Designing a minibinder against a SnoaL-like polyketide cyclase

How can a helix hold on to a sheet where oily, polar and charged side chains lie side by side? Covering the oily ones is favorable, but any polar group cut off from water needs a new partner. A 73-residue helical minibinder faces this problem on a SnoaL-like polyketide cyclase from Halobacteria.

Target: MATEPQTAKAVVRRYTEEGYNEENPAVIEETVADDVVVHGLHGVDGSLHGSDAYLEWAGDLFRAMPDAEVETESLIAEGDMAAVHWTISGTQEGQLGELPATGESFTMRALAFFRIEDGEIVEKWYNPDELSMLQQLGLTD

Starting binder: MSKIELALKLNGIMNDILIEAMESGEASLEKLLEAFNLDPEVFKKIYKEPLSEEEIKEFGKEAVEKFKEILKN

Structure prediction before any mutation:
Amino acid sequence: MATEPQTAKAVVRRYTEEGYNEENPAVIEETVADDVVVHGLHGVDGSLHGSDAYLEWAGDLFRAMPDAEVETESLIAEGDMAAVHWTISGTQEGQLGELPATGESFTMRALAFFRIEDGEIVEKWYNPDELSMLQQLGLTD
Amino acid sequence: MSKIELALKLNGIMNDILIEAMESGEASLEKLLEAFNLDPEVFKKIYKEPLSEEEIKEFGKEAVEKFKEILKN
């Protein structure tokens, strides 16, 4: 299998499929830079800095939603940047930040942007449809 | 509708607009990111100001139109 690990699309695709969908933190560690900055993560005030903190957050996600799946609907790249439209689904089986374990399932769309340097994600902007998720989980008034 | 719930609804609408622009090919990735980064400042303004629900909805419409204009140009 031929891989282009330095292309922005290839990095994001591996990060998504092998990292998140296979729940493999080693792949996430390999695809994000040591000094990665991630914006928009649920349960994080402001931005998350560093691969160690990011891997801890991802581990919490895998434990809270072991059935989570990420479907790539479209993925574009220009230079060192990529943008992706995801459909994300899962069941809230464990607590994640302030989100209690409801046992309910959701499917939502998300938009994300990535900046890639030397084959690694150095910055990510994540914007899920949080209201849709919260409504499906029964966590809105 | 709470201010927080309204802000989240507006974020979803803006997200849909950005996704449509991305998938139609109308906007470059640079323009998509420029429009996306405008979004957090819009939310902060809506959330922080002592606005009525009707004023928040009208401000939200203006913000959506501003996103569309950025993506168009």

Every structure and outcome here reflects a computational model's view of the interface, and none is a laboratory measurement. Swaps always refer to the binder, and each variant is built on and compared with the best design so far, initially the starting binder.

1. Do L8M, K9Y, N11H and L32F leave binding better or worse? Prediction: much worse. Originally, binder Leu8 rests against target Glu130 and Leu131, binder Asn11 hydrogen-bonds to target Asn127, and binder Leu32 meets target Phe113. The variant cannot be placed reliably. Bulkier rings may crowd the interface, but no swap is tested alone.

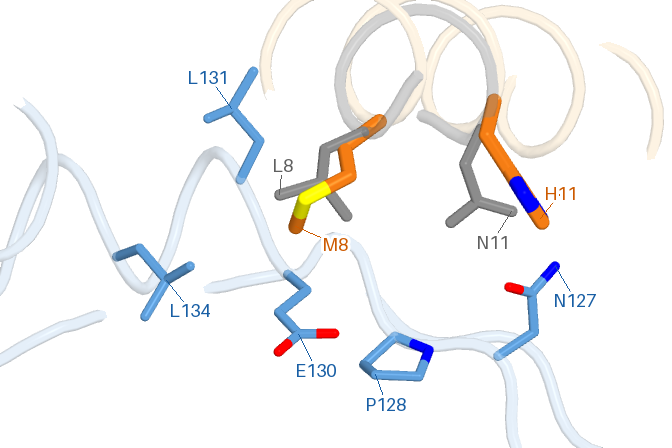
L8M and N11H near target Asn127, Glu130 and Leu131, with old side chains gray, new ones orange and target residues blue. Here and below, any dashes link polar atoms that lie close in one sampled model; the text follows the consensus of the predictions, so the two can differ.

2. Are L8I, E23K and L29A likely to strengthen binding? Prediction: no, they probably weaken it. Binder Glu23 hydrogen-bonds to target Ser74 and His85, while binder Leu29 fills a patch including target Ile76, Met81 and Phe113. The new arrangement is uncertain, but lysine cannot accept hydrogen bonds as glutamate does, and alanine probably leaves a gap.

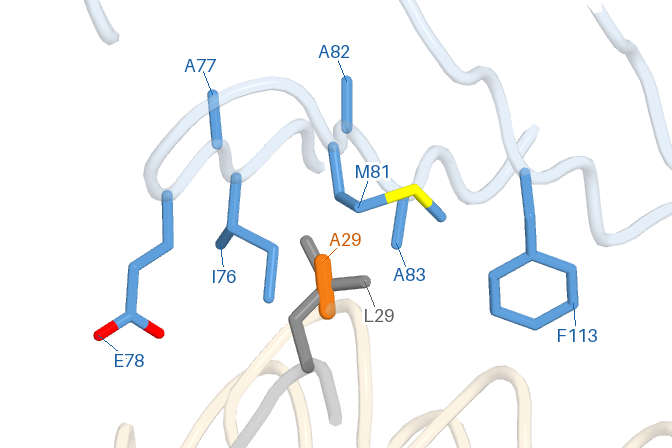
L29A beside target Ile76, Met81 and Phe113.

3. Is the I19Y, L29Y, L32Y and F36E variant predicted to bind more strongly? Prediction: no, it appears much weaker. The original hydrophobic side chains cover a surface including target Leu111, Phe113 and Trp125. Large tyrosines and a charge may suit it poorly, though no dependable pose emerges to confirm this.

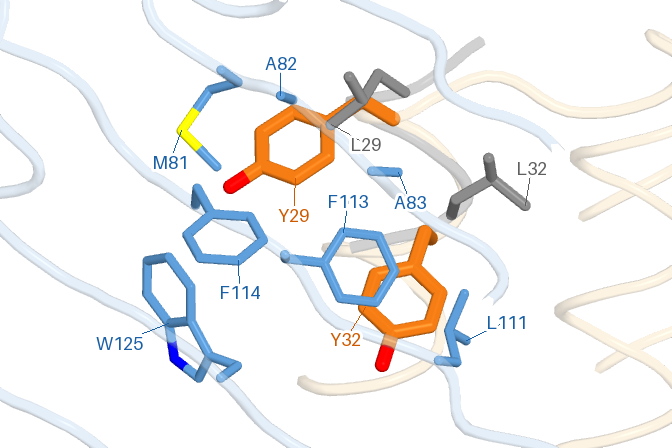
L29Y and L32Y, laid onto the earlier pose, near target Met81, Phe113 and Trp125.

4. Does binding improve or decline with D16S, I19V, E23Y and L32M? Prediction: it declines. Binder Ser16 offers target Arg109 a hydrogen bond in place of a salt bridge. Binder Val19 falls short of target Arg109 and Leu111, and binder Tyr23 loses the hydrogen bond to target Ser74. Any of these losses could matter.

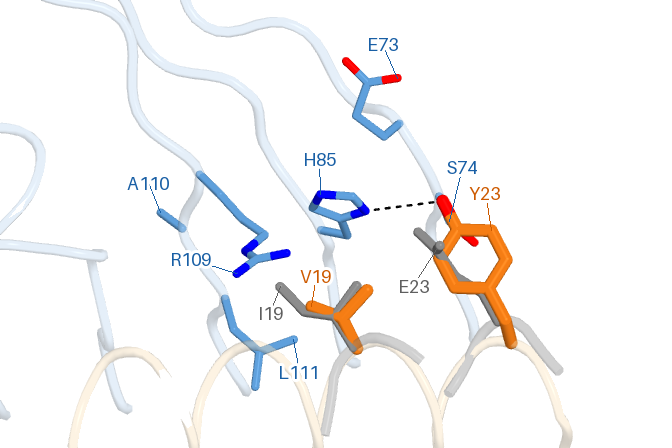
E23Y and I19V near target Ser74, His85 and Arg109.

5. Are N11T and L29H likely to tighten binding? Prediction: no, they probably weaken it greatly. The binder's placement becomes uncertain. Threonine may be too short to reach target Asn127, and polar histidine may be a poor substitute for leucine against target Ile76 and Met81.

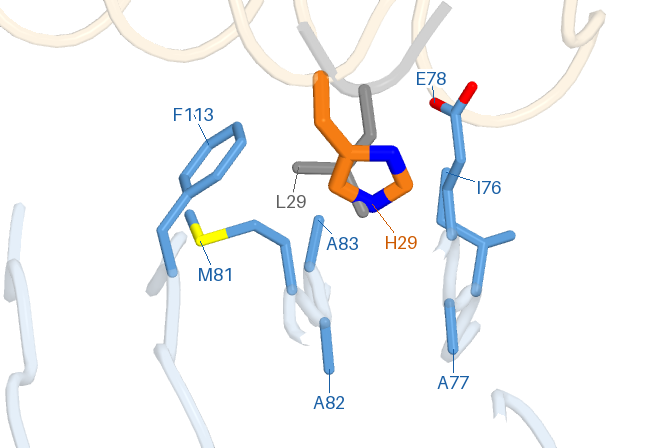
L29H beside target Ile76, Met81 and Phe113.

6. Should we expect stronger binding from D16R and M22H? Prediction: no, it appears much weaker. Without a reliable pose, we reason from the old contacts. Arginine replaces the salt-bridge partner of target Arg109 with a like charge, while histidine replaces a flexible methionine lying against target Ile76, Ala83 and Val84. Both could be costly.

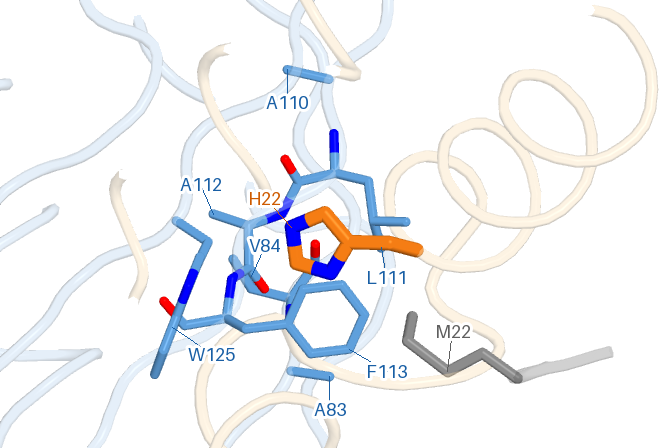
M22H, laid onto the earlier pose, near target Ala83, Val84 and Leu111.

7. Do K9R, N11S and S28Y help or hurt binding? Prediction: they hurt it. Binder Lys9 and Ser28 only graze the target, so disturbing binder Asn11's hydrogen bond to target Asn127 is a plausible cause. The variant's position is too uncertain to check.

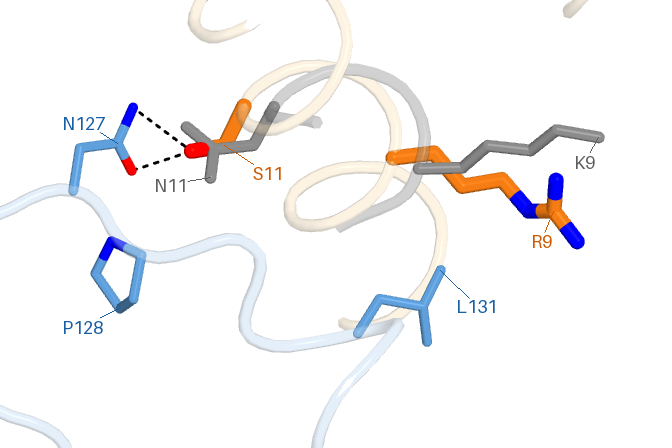
N11S and K9R near target Asn127, Pro128 and Leu131.

8. Are N15L and L29I likely to strengthen binding? Prediction: yes, likely. On helix 1, binder Leu15 gives up hydrogen bonds to target Asn127 but lies against target Leu111, Asn127 and Asp129. Binder Ile29 keeps leucine's contacts, and binder Gly12 gains a backbone hydrogen bond to target Arg109. Nonpolar contact may repay the lost bonds. Both swaps carry forward.

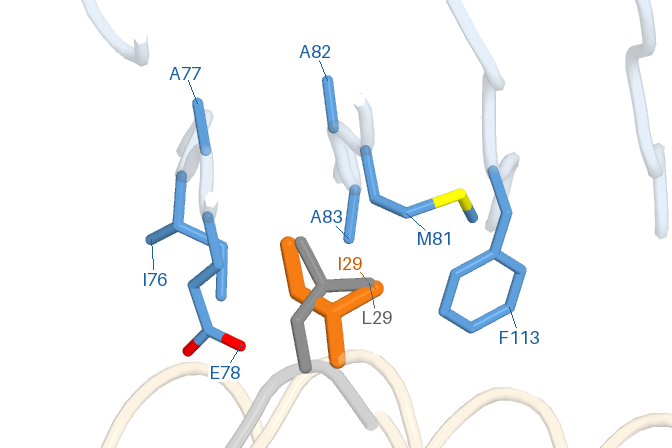
L29I beside target Ile76, Met81 and Phe113.

9. Is the K48E and P50N variant predicted to bind more strongly? Prediction: yes, it appears to. Neither position, in helix 2 and the following loop, touches the target consistently before or after, so contacts do not explain the gain. Both swaps stay.

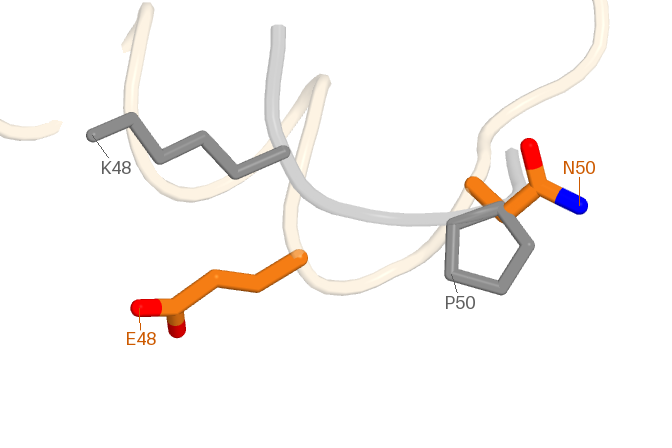
K48E and P50N, with the old binder laid onto the new pose and no target residue nearby.

10. Do G12Q, M14F and N37K leave binding better or worse? Prediction: better. Binder Gln12 keeps glycine's backbone bond, adds a hydrogen bond to target Asp129 and reaches target Leu131. Binder Lys37 settles against target Trp125, and binder Asp39 now bonds to target Asn127, while binder Phe14 makes no lasting contact. The added contacts may share the credit, and all three swaps are kept.

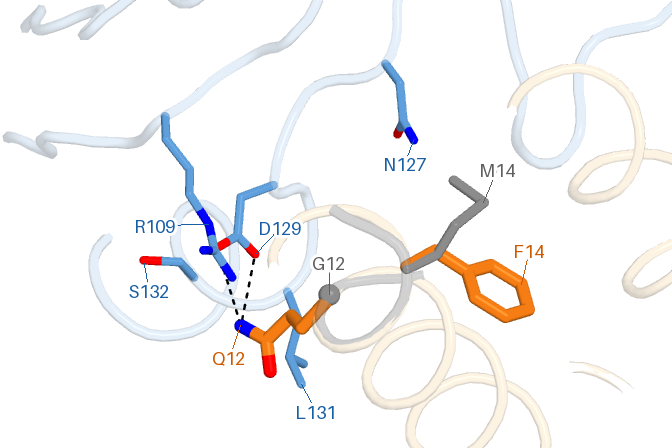
G12Q and M14F with target Arg109, Asp129 and Leu131.

11. Are L10I and K66E likely to strengthen binding? Prediction: no, they are probably neutral. Neither position engages the target steadily with either side chain, and contact shifts elsewhere seem to matter little. The best design so far is unchanged.

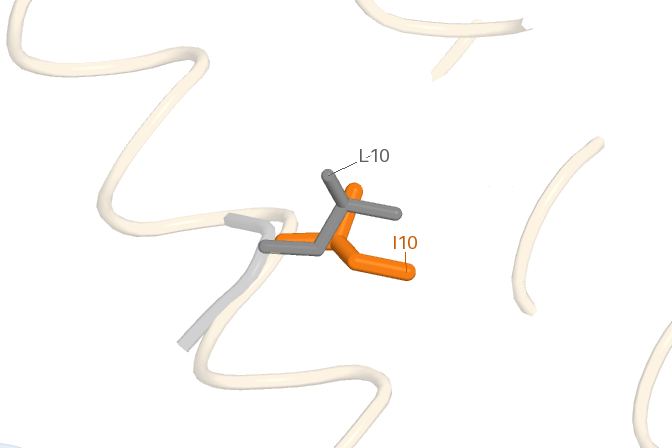
L10I, with no target residue close enough to draw.

12. Is the L8V and L32A variant expected to bind more tightly? Prediction: no, it appears much weaker. Binder Val8 still meets target Leu131 but loses target His42 and Glu130, and binder Asn11 loses its bonds to target Asn127 and Pro128. Binder Ala32 still touches target Phe113, though smaller side chains probably seat the helices less snugly.

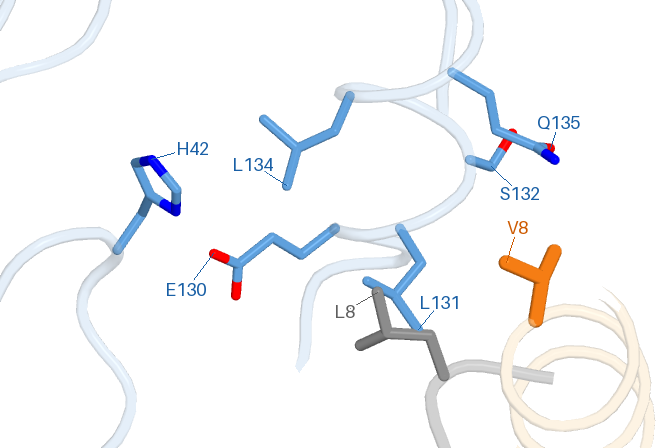
L8V near target His42, Glu130 and Leu131.

13. Does binding get better or worse with E23F and K37R? Prediction: much worse. Binder Phe23 touches target Ser74 and His85 but cannot replace glutamate's hydrogen bonds, and binder Arg37 only brushes target Trp125. Covering polar groups without partnering them may explain part of the loss.

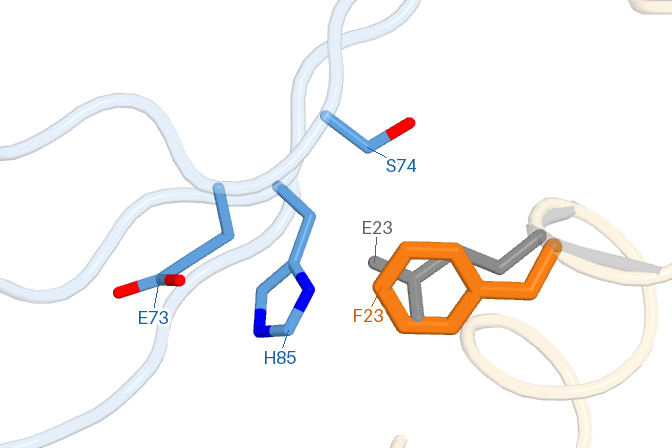
E23F beside target Glu73, Ser74 and His85.

14. Are L8F, I19F and S28A likely to improve binding? Prediction: no, they probably weaken it sharply. Binder Leu8 sits against target Leu131, and binder Ile19 against target His85. Rigid rings may fit those spaces badly, although the model finds no convincing placement to inspect.

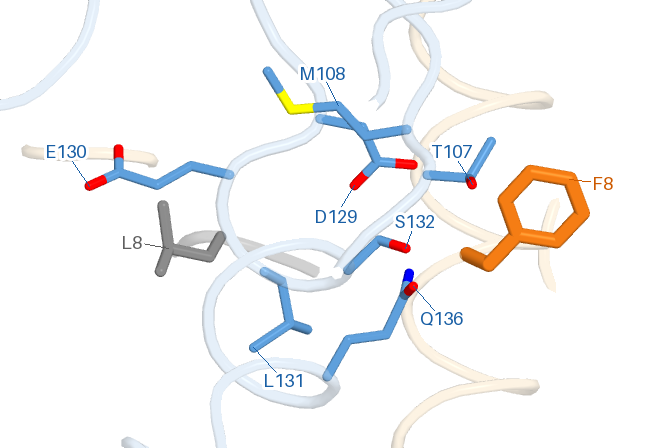
L8F, laid onto the earlier pose, near target Asp129, Glu130 and Leu131.

15. Is the L8M, K9G and L15V variant predicted to bind more strongly? Prediction: no, it appears far weaker. Binder Met8 trades target His42 and Glu130 for target Gln135, and binder Val15 meets target Arg109 instead of Asn127 and Asp129. Binder Asn11 again loses its hydrogen bonds. Glycine may also loosen helix 1.

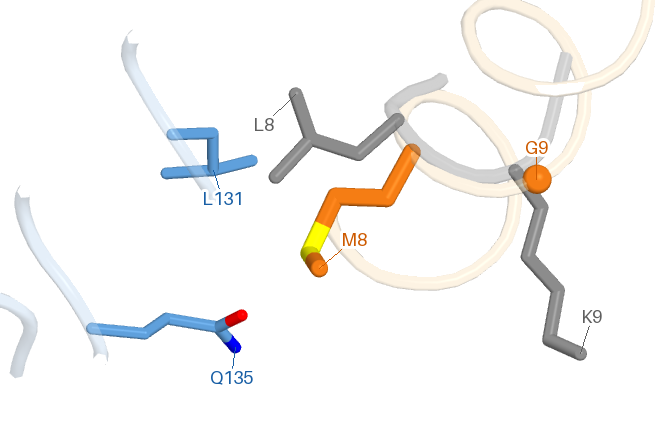
L8M and K9G near target Leu131 and Gln135, with the old binder laid onto the new pose.

16. Do L15N and L18Y leave binding better or worse? Prediction: worse. Binder Asn15 regains a hydrogen bond to target Asn127 but loses leucine's close fit there and at target Asp129. Binder Tyr18 still meets target Leu111. This hints that leucine suits position 15, but the tyrosine could also be responsible.

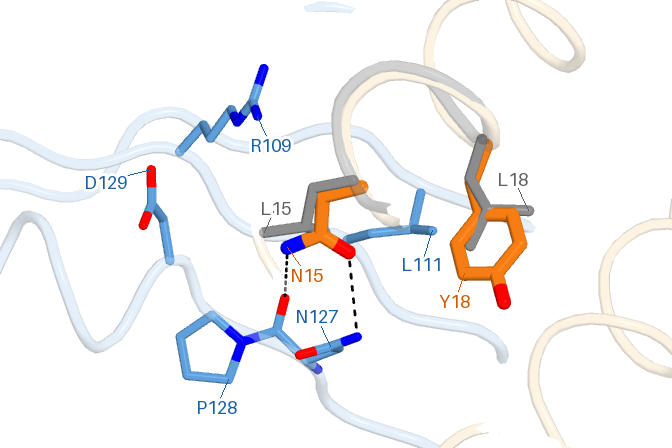
L15N and L18Y near target Leu111, Asn127 and Asp129.

17. Are M1P, A7V and F43A likely to strengthen binding? Prediction: yes, likely. Binder positions 1 and 7 have no lasting target contact before or after, and binder Ala43 gives up phenylalanine's contact with target His42. The contacts leave this gain unexplained. All three swaps carry forward.

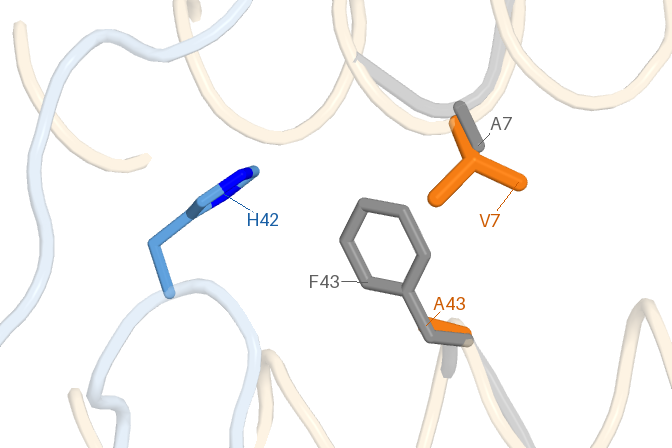
F43A and A7V with target His42.

18. Is the E26S, F36A, D39F and F67L variant predicted to bind more strongly? Prediction: yes, it appears to. Binder Ala36 keeps target Phe113 but loses target Trp125, Tyr126 and Asn127, and binder Phe39 drops a hydrogen bond to target Asn127. The other two positions make no steady contact. Binder Glu5 now touches target Leu131, which hardly explains the gain. All four swaps are kept.

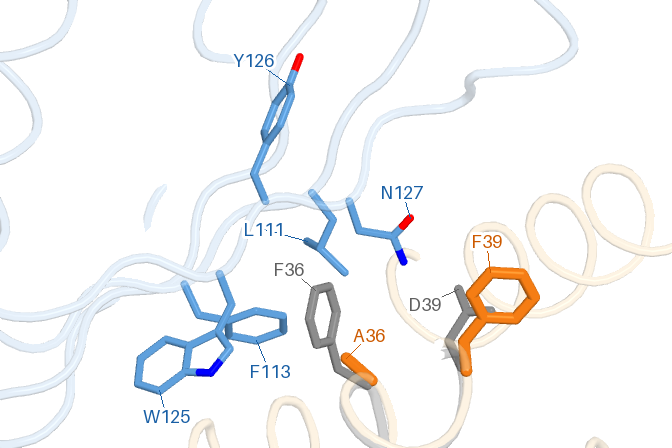
F36A and D39F with target Phe113, Trp125 and Asn127.

19. Do K9H, Q12V and L18V help or hurt binding? Prediction: they hurt it. Binder His9 and Val18 keep their predecessors' partners, target Leu131 and Leu111. Binder Val12, however, loses glutamine's hydrogen bond to target Asp129, and binder Asn11 loses its own to target Asn127. These missing polar links may account for the decline.

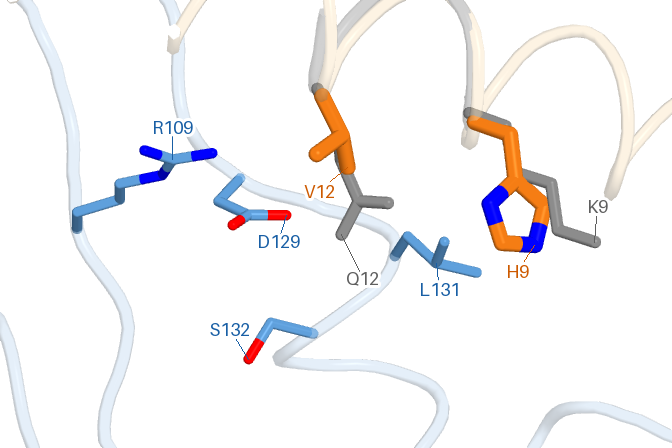
Q12V and K9H near target Arg109, Asp129 and Leu131.

The best design overall is variant 18, which accumulates the swaps of variants 8, 9, 10, 17 and 18 and is predicted to bind far better than the start, with a confidently modelled interface.

Final binder: PSKIELVLKLNQIFLDILIEAMESGSASIEKLLEAAKLFPEVAKKIYEENLSEEEIKEFGKEAVEKLKEILKN

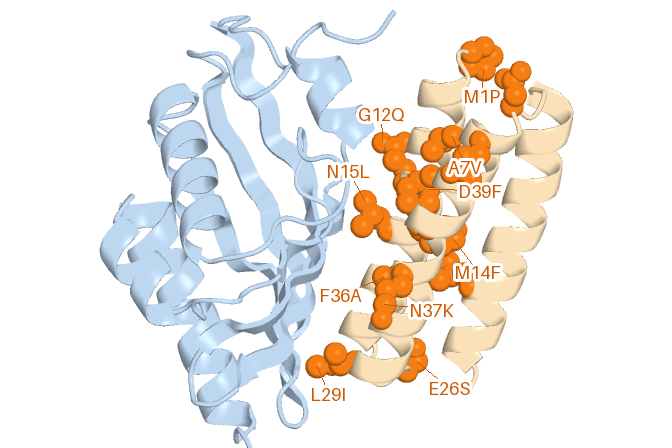
The final complex, with the target pale blue, the binder pale orange and side chains that differ from the start as orange spheres.

So what does this target want? Because swaps always come in groups, each preference is an inference. On helix 1, the predictions favor medium-sized nonpolar side chains: binder Leu8 against target Leu131, binder Leu15, Leu18 and Ile19 around target Leu111, and binder Met22 near target Ile76. They favor polar partners in between: binder Asn11 for target Asn127, binder Gln12 for target Asp129, binder Asp16 for target Arg109, and binder Glu23 for target Ser74 and His85.

On helix 2, they favor isoleucine or leucine at binder position 29, with binder Leu32, Leu33 and Lys37 covering target Phe113 and Trp125. Alanine suffices at binder position 36. They disfavor variants that put rings or smaller side chains at binder positions 8, 19, 29 and 32, reverse the charges at 16 or 23, or remove helix 1's polar partners.